Mutations of a nanobody against a Ferrimonas balearica YqcC-like protein

The site on the YqcC-like domain-containing protein of Ferrimonas balearica posed a mixed chemical problem. Its helices and loops placed charged side chains among prolines, leucines and alanines, so a binder had to cover nonpolar surface while accommodating groups that favor water.

Target sequence: MPHSAPISVTLDAIEHAMKVAGLWQTVPPSPEALASSQPFCCDTLTFEQWCQWILLPRLRALLDAGMPLPGNAAMAPMGEEMWRGRPECEPVLEQLRLLDNQLSGTPE

Starting nanobody sequence: DVQLVESGGGLVQPGGSLRLSCAASESIFRSNDMAWYRQGPGEQRELVAVILIGLGTQYADSVKGRFTISRDNAKNMVYLLMSNLRPEDTAVYYCNRLTGGPWGQGTQVTVSS

Here is the predicted structure of the unmutated complex.
Amino acid sequence: MPHSAPISVTLDAIEHAMKVAGLWQTVPPSPEALASSQPFCCDTLTFEQWCQWILLPRLRALLDAGMPLPGNAAMAPMGEEMWRGRPECEPVLEQLRLLDNQLSGTPE
Amino acid sequence: DVQLVESGGGLVQPGGSLRLSCAASESIFRSNDMAWYRQGPGEQRELVAVILIGLGTQYADSVKGRFTISRDNAKNMVYLLMSNLRPEDTAVYYCNRLTGGPWGQGTQVTVSS
Repeated sequence: MPHSAPISVTLDAIEHAMKVAGLWQTVPPSPEALASSQPFCCDTLTFEQWCQWILLPRLRALLDAGMPLPGNAAMAPMGEEMWRGRPECEPVLEQLRLLDNQLSGTPE
Repeated sequence: DVQLVESGGGLVQPGGSLRLSCAASESIFRSNDMAWYRQGPGEQRELVAVILIGLGTQYADSVKGRFTISRDNAKNMVYLLMSNLRPEDTAVYYCNRLTGGPWGQGTQVTVSS
């Protein structure tokens, strides 16, 4: 049974957890930084910038449009690596793990 | 000013093909996921295809396997190759970034016998 409850709730929880962890910014990265074709924009953005300015807006727009979501991203492993030794990020990682599971459970 | 110009629409028979083009301004195109939308008669605009920077393409179920989105970053162009067209594909087609913004005039696609 697909989890139609709600990827959108998980996205909101990621945003909330990022704000609590002090990861949420008010000034966007430059257009050049956002244009990276590297995975997770790893050459131009921090992982938290990628989550805030690329991942969340992208997934929200796809959900709002009723589009399939990408099913092969592995955000939690990236966050585990990039936030190693930062316990304030663990609540964000919990939500990213849930999101990864929800996206892998999307019907094939 | 004019920031998006769609073209390539027309009248085709069912089963036919069309290739739509979109010339986008740099400010809309640069650093953005780009998408095609359509609006049929009396309907709301719906997203049908998106090309995600660094990740690939996604399609609405109604067009999957028949439509292909692509982009040419050097020319700030987005394309939609439509094949095996059906009457329900009849709509005005628009390009834009995934998150929306100003809209062009669109290009009419009519699929009729």

All structures were models, and every binding outcome was a prediction drawn from them rather than a measurement. Numbering was sequential along each chain, not by an antibody scheme, and all mutations were in the binder.

Initially, binder R30 and D33 in CDR1 formed salt bridges with target E32 and R58, respectively, while S31 lay against target P31, L34 and A35. In CDR2, L52 rested on target R58, the I53 backbone hydrogen-bonded to that arginine, and L55 met target P70. Framework L47 covered target A65 and M67, and L98 in CDR3 contacted target R58, A61 and L62. This design was the first running best.

In a word, the predicted effect of Y to E at position 59 was neutral. This CDR2 residue only grazed target M67 and P68, whether aromatic or acidic, which suggested that it lay at the margin of the interface. Y59 was retained.

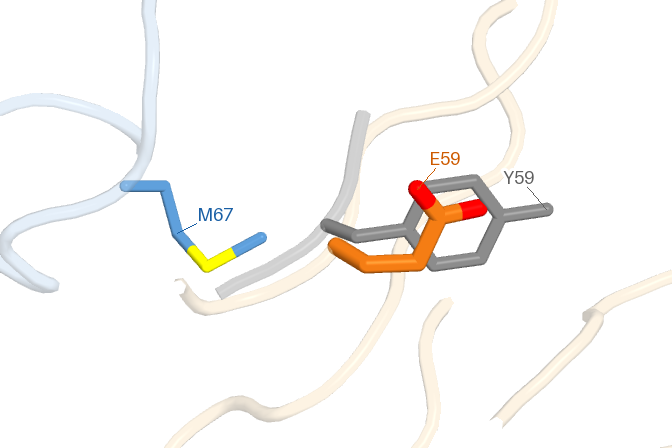
Y to E at position 59 near target M67, with the old side chain in gray, the new one in orange and the target in blue. Dashes in these pictures mark polar contacts in a single prediction; only those that persist from model to model count as bonds in the text.

The mutation D to P at position 33 was predicted to destabilize the complex severely. Aspartate had paired with target R58, whereas the proline mutant could not be placed reliably on the target. Proline removed the charge and restricted the backbone, and either could have been responsible. The mutant was discarded.

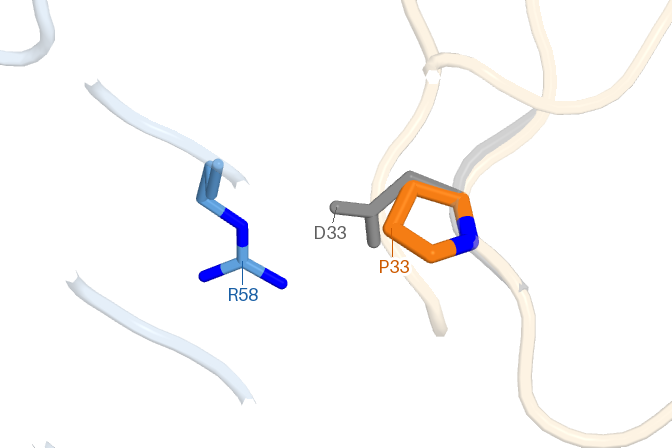
D to P at position 33 beside target R58, with the mutant laid onto the earlier design's pose.

Relative to the running best, D to S at position 33 with L to V at position 52 was expected to bind far worse. Both original residues had engaged target R58, one by charge and one by packing, and no dependable binding geometry emerged with the shorter, neutral replacements. Their effects could not be separated, and neither was kept.

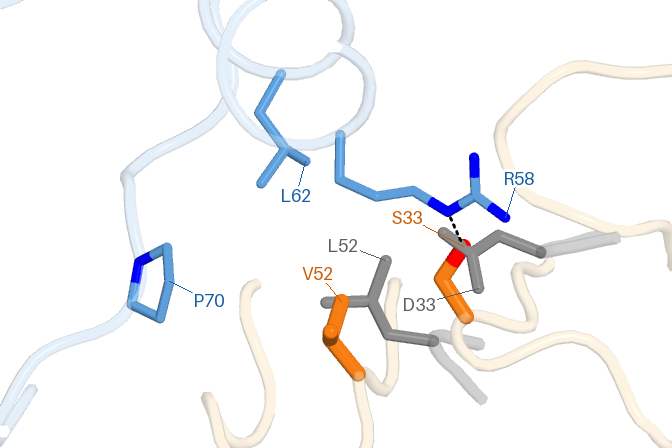
L to V at position 52 and D to S at position 33, with target R58, L62 and P70.

For S to G at position 31, the prediction was an improvement. Serine had pressed against target P31, L34 and A35, while glycine made only light contact with them. Removing the side chain may have relieved crowding against this helix or allowed CDR1 a more favorable backbone conformation. This mutant became the running best.

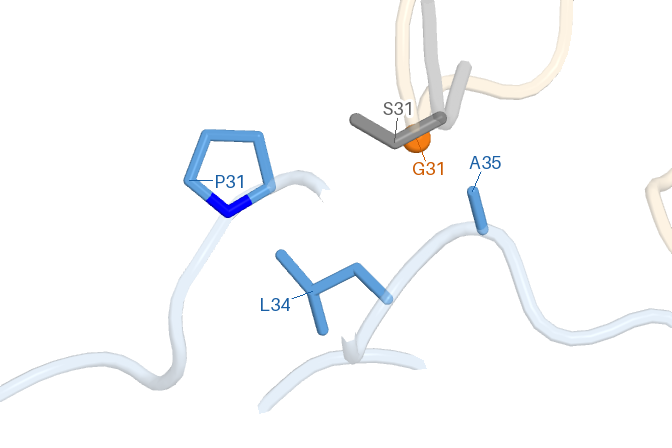
S to G at position 31, with target P31, L34 and A35.

The mutation Y to I at position 59 left the predicted stability of the complex essentially unchanged. Like tyrosine and glutamate, isoleucine only brushed target M67 and P68, so side-chain chemistry here appeared to matter little. The running best stood.

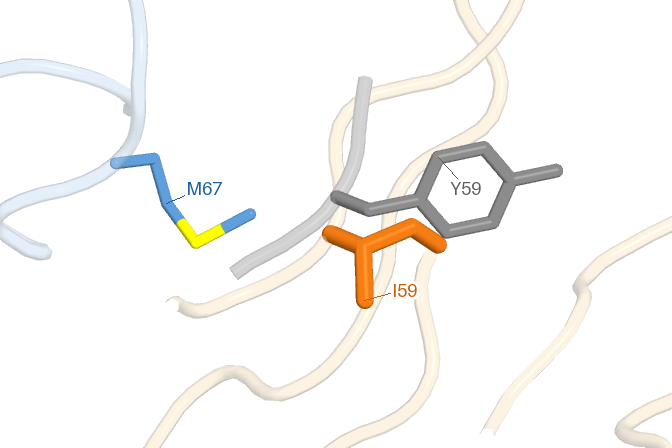
Y to I at position 59 near target M67.

Compared with the running best, L to Y at position 55 with T to I at position 99 was predicted to bind better. Tyrosine preserved the packing on target P70 and added a hydrogen bond to the backbone of target G71, which leucine's side chain could not make. In CDR3, isoleucine touched target P57 more lightly than threonine had. An aromatic ring with a hydroxyl group plausibly suited the proline-glycine loop, but neither mutation was tested alone. Both were carried forward.

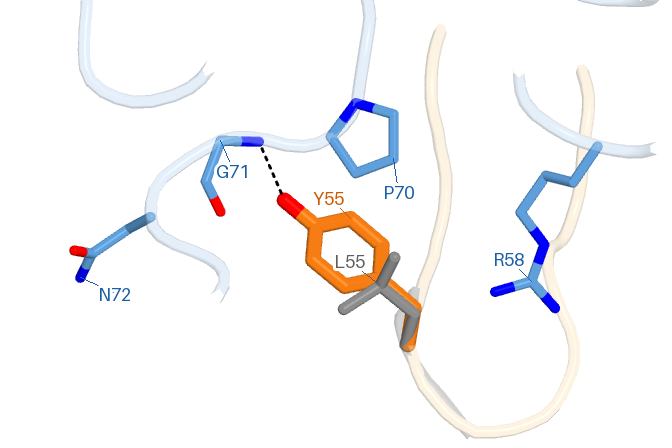
L to Y at position 55, with target R58, P70, G71 and N72.

The computed verdict on R to Q at position 30 with G to A at position 31 was unfavorable. In the running best, binder R30 lay against target P31; glutamine lost that contact and only skimmed target E32. Alanine restored close packing on target P31, L34 and A35, resembling the earlier serine. Either lost packing or renewed crowding could have explained the decline, and the pair was dropped.

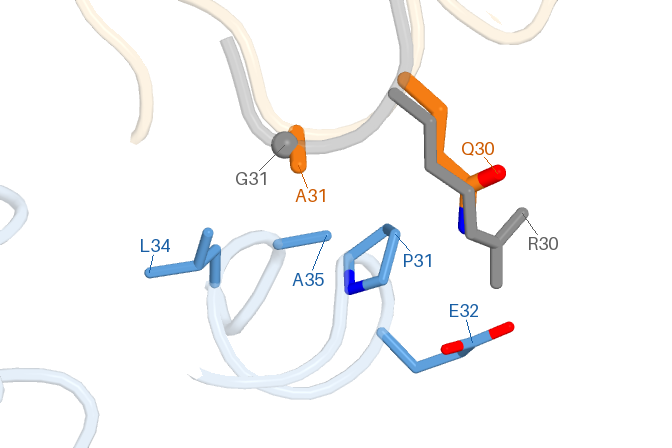
G to A at position 31 and R to Q at position 30, with target P31, E32, L34 and A35.

The mutation R to I at position 30 was predicted to stabilize the complex. Both side chains packed on target P31, and the arginine's original salt bridge with target E32 was already absent from the running best. A compact hydrocarbon probably suited the proline ring better than a flexible, charged chain. This mutant became the running best.

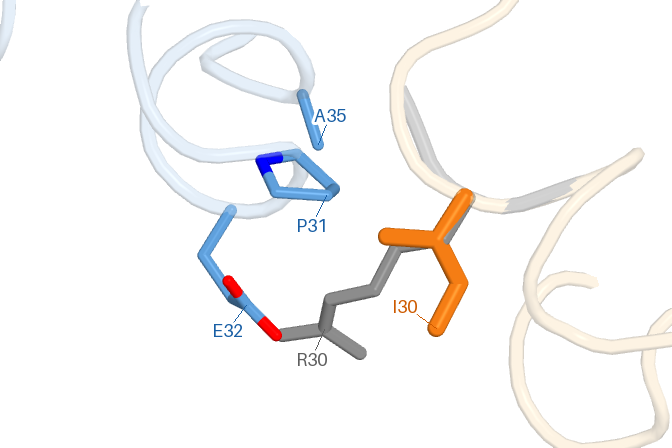
R to I at position 30, with target P31, E32 and A35.

Against the running best, D to E at position 33 with I to Y at position 53 was expected to bind much more weakly. Binder D33 had paired with target R58, and I53 had rested on target A35 while hydrogen-bonding to R58 through its backbone. The mutant yielded no trustworthy model of the complex. Retaining the negative charge was insufficient in this combination, although the bulky tyrosine could have been at fault as readily as the longer acid. Both were rejected.

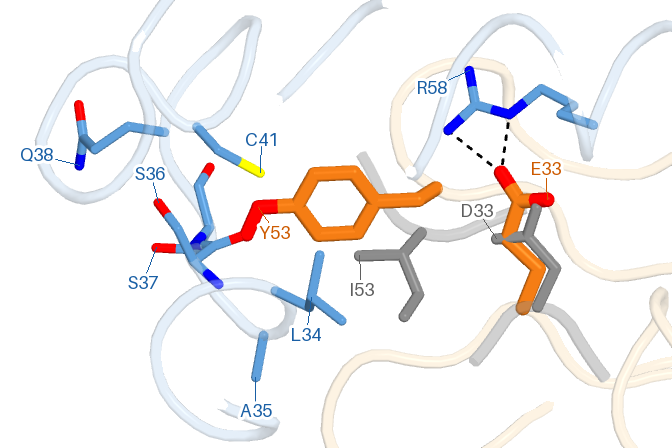
I to Y at position 53 and D to E at position 33, with target L34 through Q38, C41 and R58.

Summed up briefly, Q to F at position 58 was worse in the prediction. This CDR2 glutamine lay against target P68, and phenylalanine reached both P68 and P70. The added packing did not explain the decline, and the binder kept Q58.

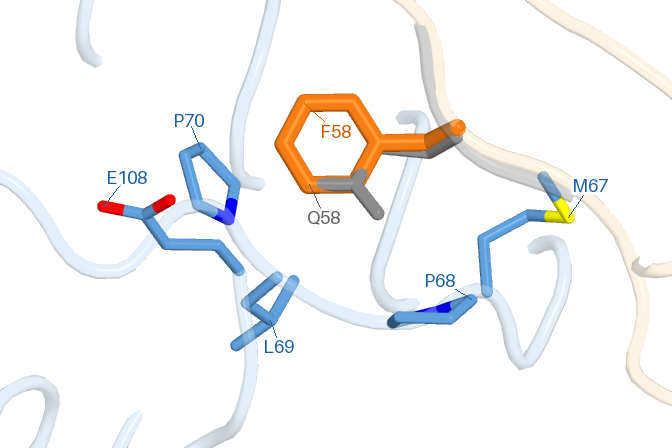
Q to F at binder position 58, with target M67, P68, L69, P70 and E108.

The reversion G to S at position 31 was predicted to destabilize the complex. Glycine had lightly touched target P31, L34 and A35, but serine grazed only A35. Binder I30 lost its packing on target P31 and I53 lost target A35, while binder I28 gained target P31 and E32 and L52 gained target P70. Even a small side chain thus seemed to shift the binder on the helix. Glycine was retained.

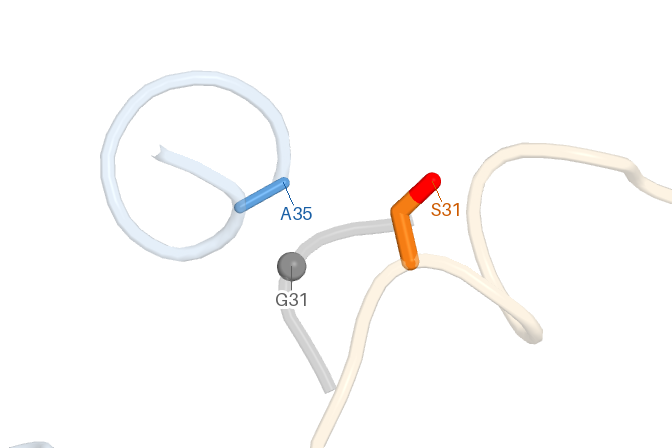
G to S at position 31 near target A35, with the old binder laid onto the new pose.

Relative to the running best, I to R at position 53 was predicted to bind far worse. Arginine preserved the packing on target A35 and the backbone hydrogen bond to target R58, and added hydrogen bonds to the target backbone at L34, A35 and S36. Binder L52 also gained contact with target L62. These gains did not account for the result; possibly they failed to repay the cost of withdrawing a charged group from water near target R58. Isoleucine stayed.

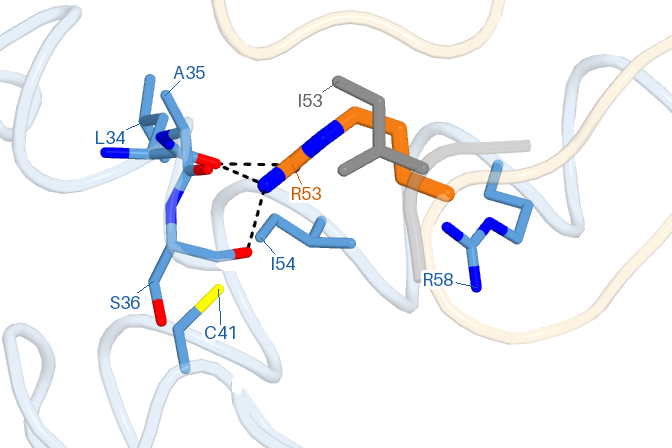
I to R at position 53, with target L34, A35, S36, C41, I54 and R58.

The modelled effect of G to L at position 31 was strongly unfavorable. Of glycine's light contacts with the target helix, leucine kept only that with A35. As with the serine reversion, binder I30 left target P31 and binder I28 moved onto target E32, suggesting that the side chain displaced CDR1. The mutant was discarded.

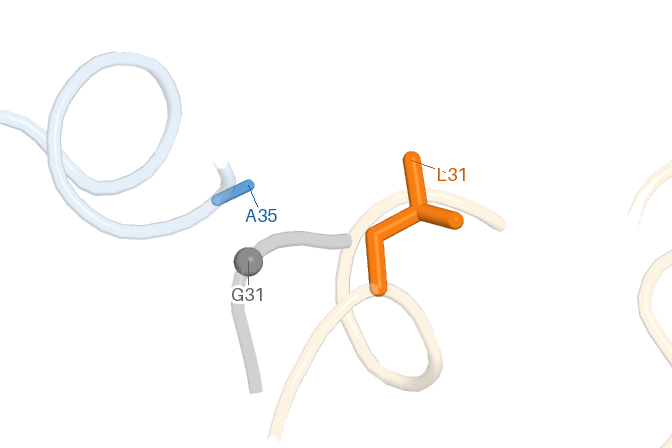
G to L at position 31 near target A35, with the old binder laid onto the new pose.

Together, G to I at position 31 and Q to V at position 58 greatly destabilized the predicted complex. Isoleucine packed on target A35, and valine met target P68 as glutamine had. Binder I30 again lost target P31, and binder L98 lost target R58. The pattern resembled that of other side chains at position 31, but a contribution from valine could not be excluded. Neither was kept.

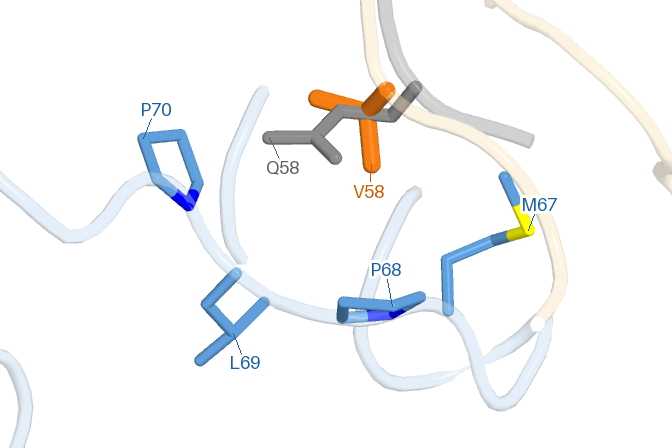
Q to V at binder position 58, with target M67, P68, L69 and P70.

Compared with the running best, L to I at position 52 was expected to bind much less well. Both isomers lay against target R58, but neighboring binder I53 lost its packing on target A35. Branching closer to the backbone may have disturbed the fit of CDR2, making shape as relevant as hydrophobicity. Leucine was retained.

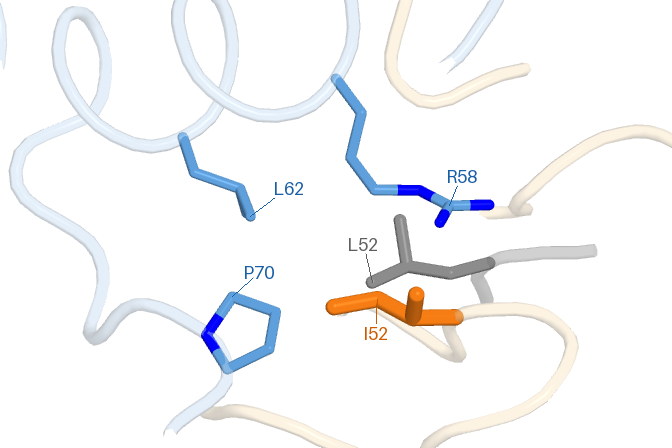
L to I at position 52, with target R58, L62 and P70.

For D to M at position 33, the prediction was a large loss. Methionine had no charge with which to replace the salt bridge to target R58, and the mutant had no credible modelled placement. This single mutation, free of proline's backbone constraint, supported a role for the acidic group itself. It was rejected.

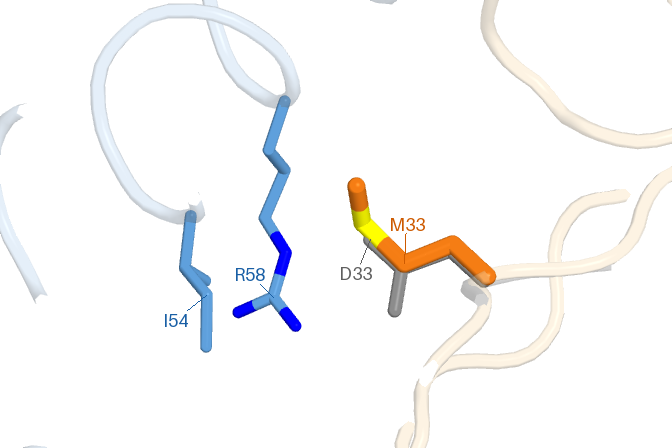
D to M at position 33 with target I54 and R58, the mutant laid onto the earlier design's pose.

The mutation L to Q at position 52 was predicted to destabilize the complex markedly. Glutamine kept the packing on target R58 and added a hydrogen bond to it. However, binder I53 lost its backbone hydrogen bond to that arginine, and binder Y55 lost both its packing on target P70 and its bond to target G71. As with isoleucine, replacing leucine appeared to unsettle the rest of CDR2. The running best stood.

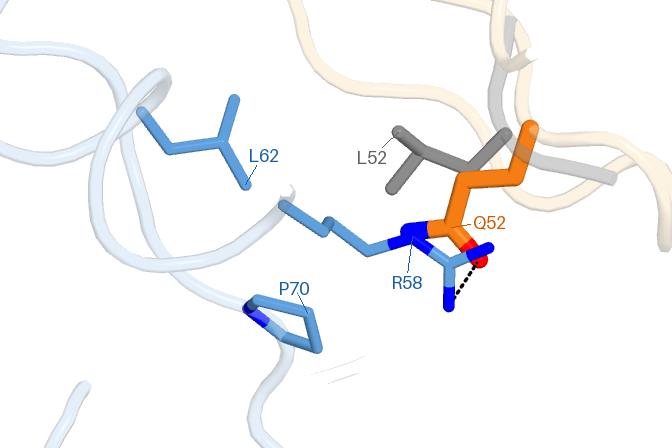
L to Q at position 52, with target R58, L62 and P70.

Relative to the running best, I to V at position 30 with I to N at position 53 was predicted to bind far worse. Valine gave up target P31 and scarcely reached target A35. Asparagine hydrogen-bonded to the backbone of target S36, but the packing on A35 and the backbone bond to target R58 disappeared, as did binder Y55's contacts with target P70 and G71. The loss could not be assigned to either mutation, and both were dropped.

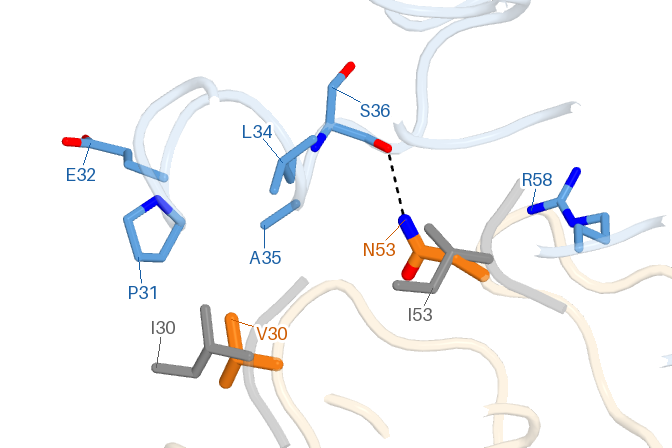
I to N at position 53 and I to V at position 30, with target P31, E32, L34, A35, S36 and R58.

The best design overall carried R to I at position 30, S to G at position 31, L to Y at position 55 and T to I at position 99. It was predicted to bind far better than the starting nanobody, with a confidently modelled interface.

Final sequence: DVQLVESGGGLVQPGGSLRLSCAASESIFIGNDMAWYRQGPGEQRELVAVILIGYGTQYADSVKGRFTISRDNAKNMVYLLMSNLRPEDTAVYYCNRLIGGPWGQGTQVTVSS

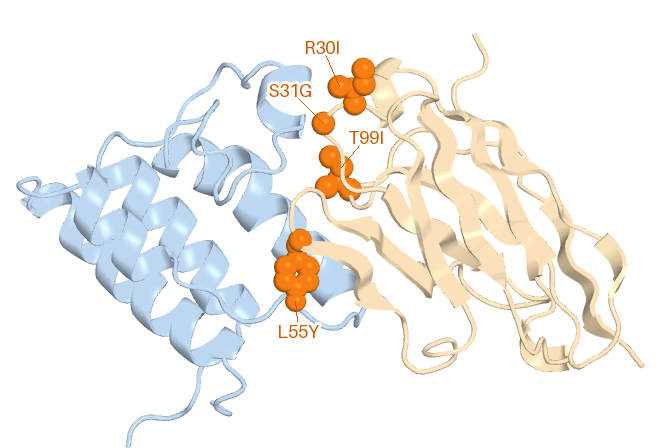
The final complex, with the target in pale blue, the binder in pale orange and side chains that differ from the start as orange spheres.

The predictions favored a binder organized around target R58, with D33 supplying a salt bridge, L52 and L98 providing nonpolar packing, and the I53 backbone making a hydrogen bond. Every mutant lacking D33 lost a reliable modelled placement. Against the helix bearing target P31 and A35, they favored hydrophobic isoleucines at binder positions 30 and 53 and no side chain at position 31.

On the target's P68 to G71 loop, the favored design used binder Q58 against P68 and Y55 for both packing and a hydrogen bond. Binder L47 covered target A65 and M67, L98 also met target A61 and L62, and I99 packed on target P57 in the final model. L47 and L98 were never varied, and Y55 and I99 were introduced only as a pair. Position 59 tolerated both replacements tried.

The predictions argued against removing the acid at binder position 33, adding bulk at 31, altering the leucine's shape or polarity at 52, and placing arginine at 53 or phenylalanine at 58. Extra contacts were no guarantee of better predicted binding, particularly when they came at the expense of existing ones.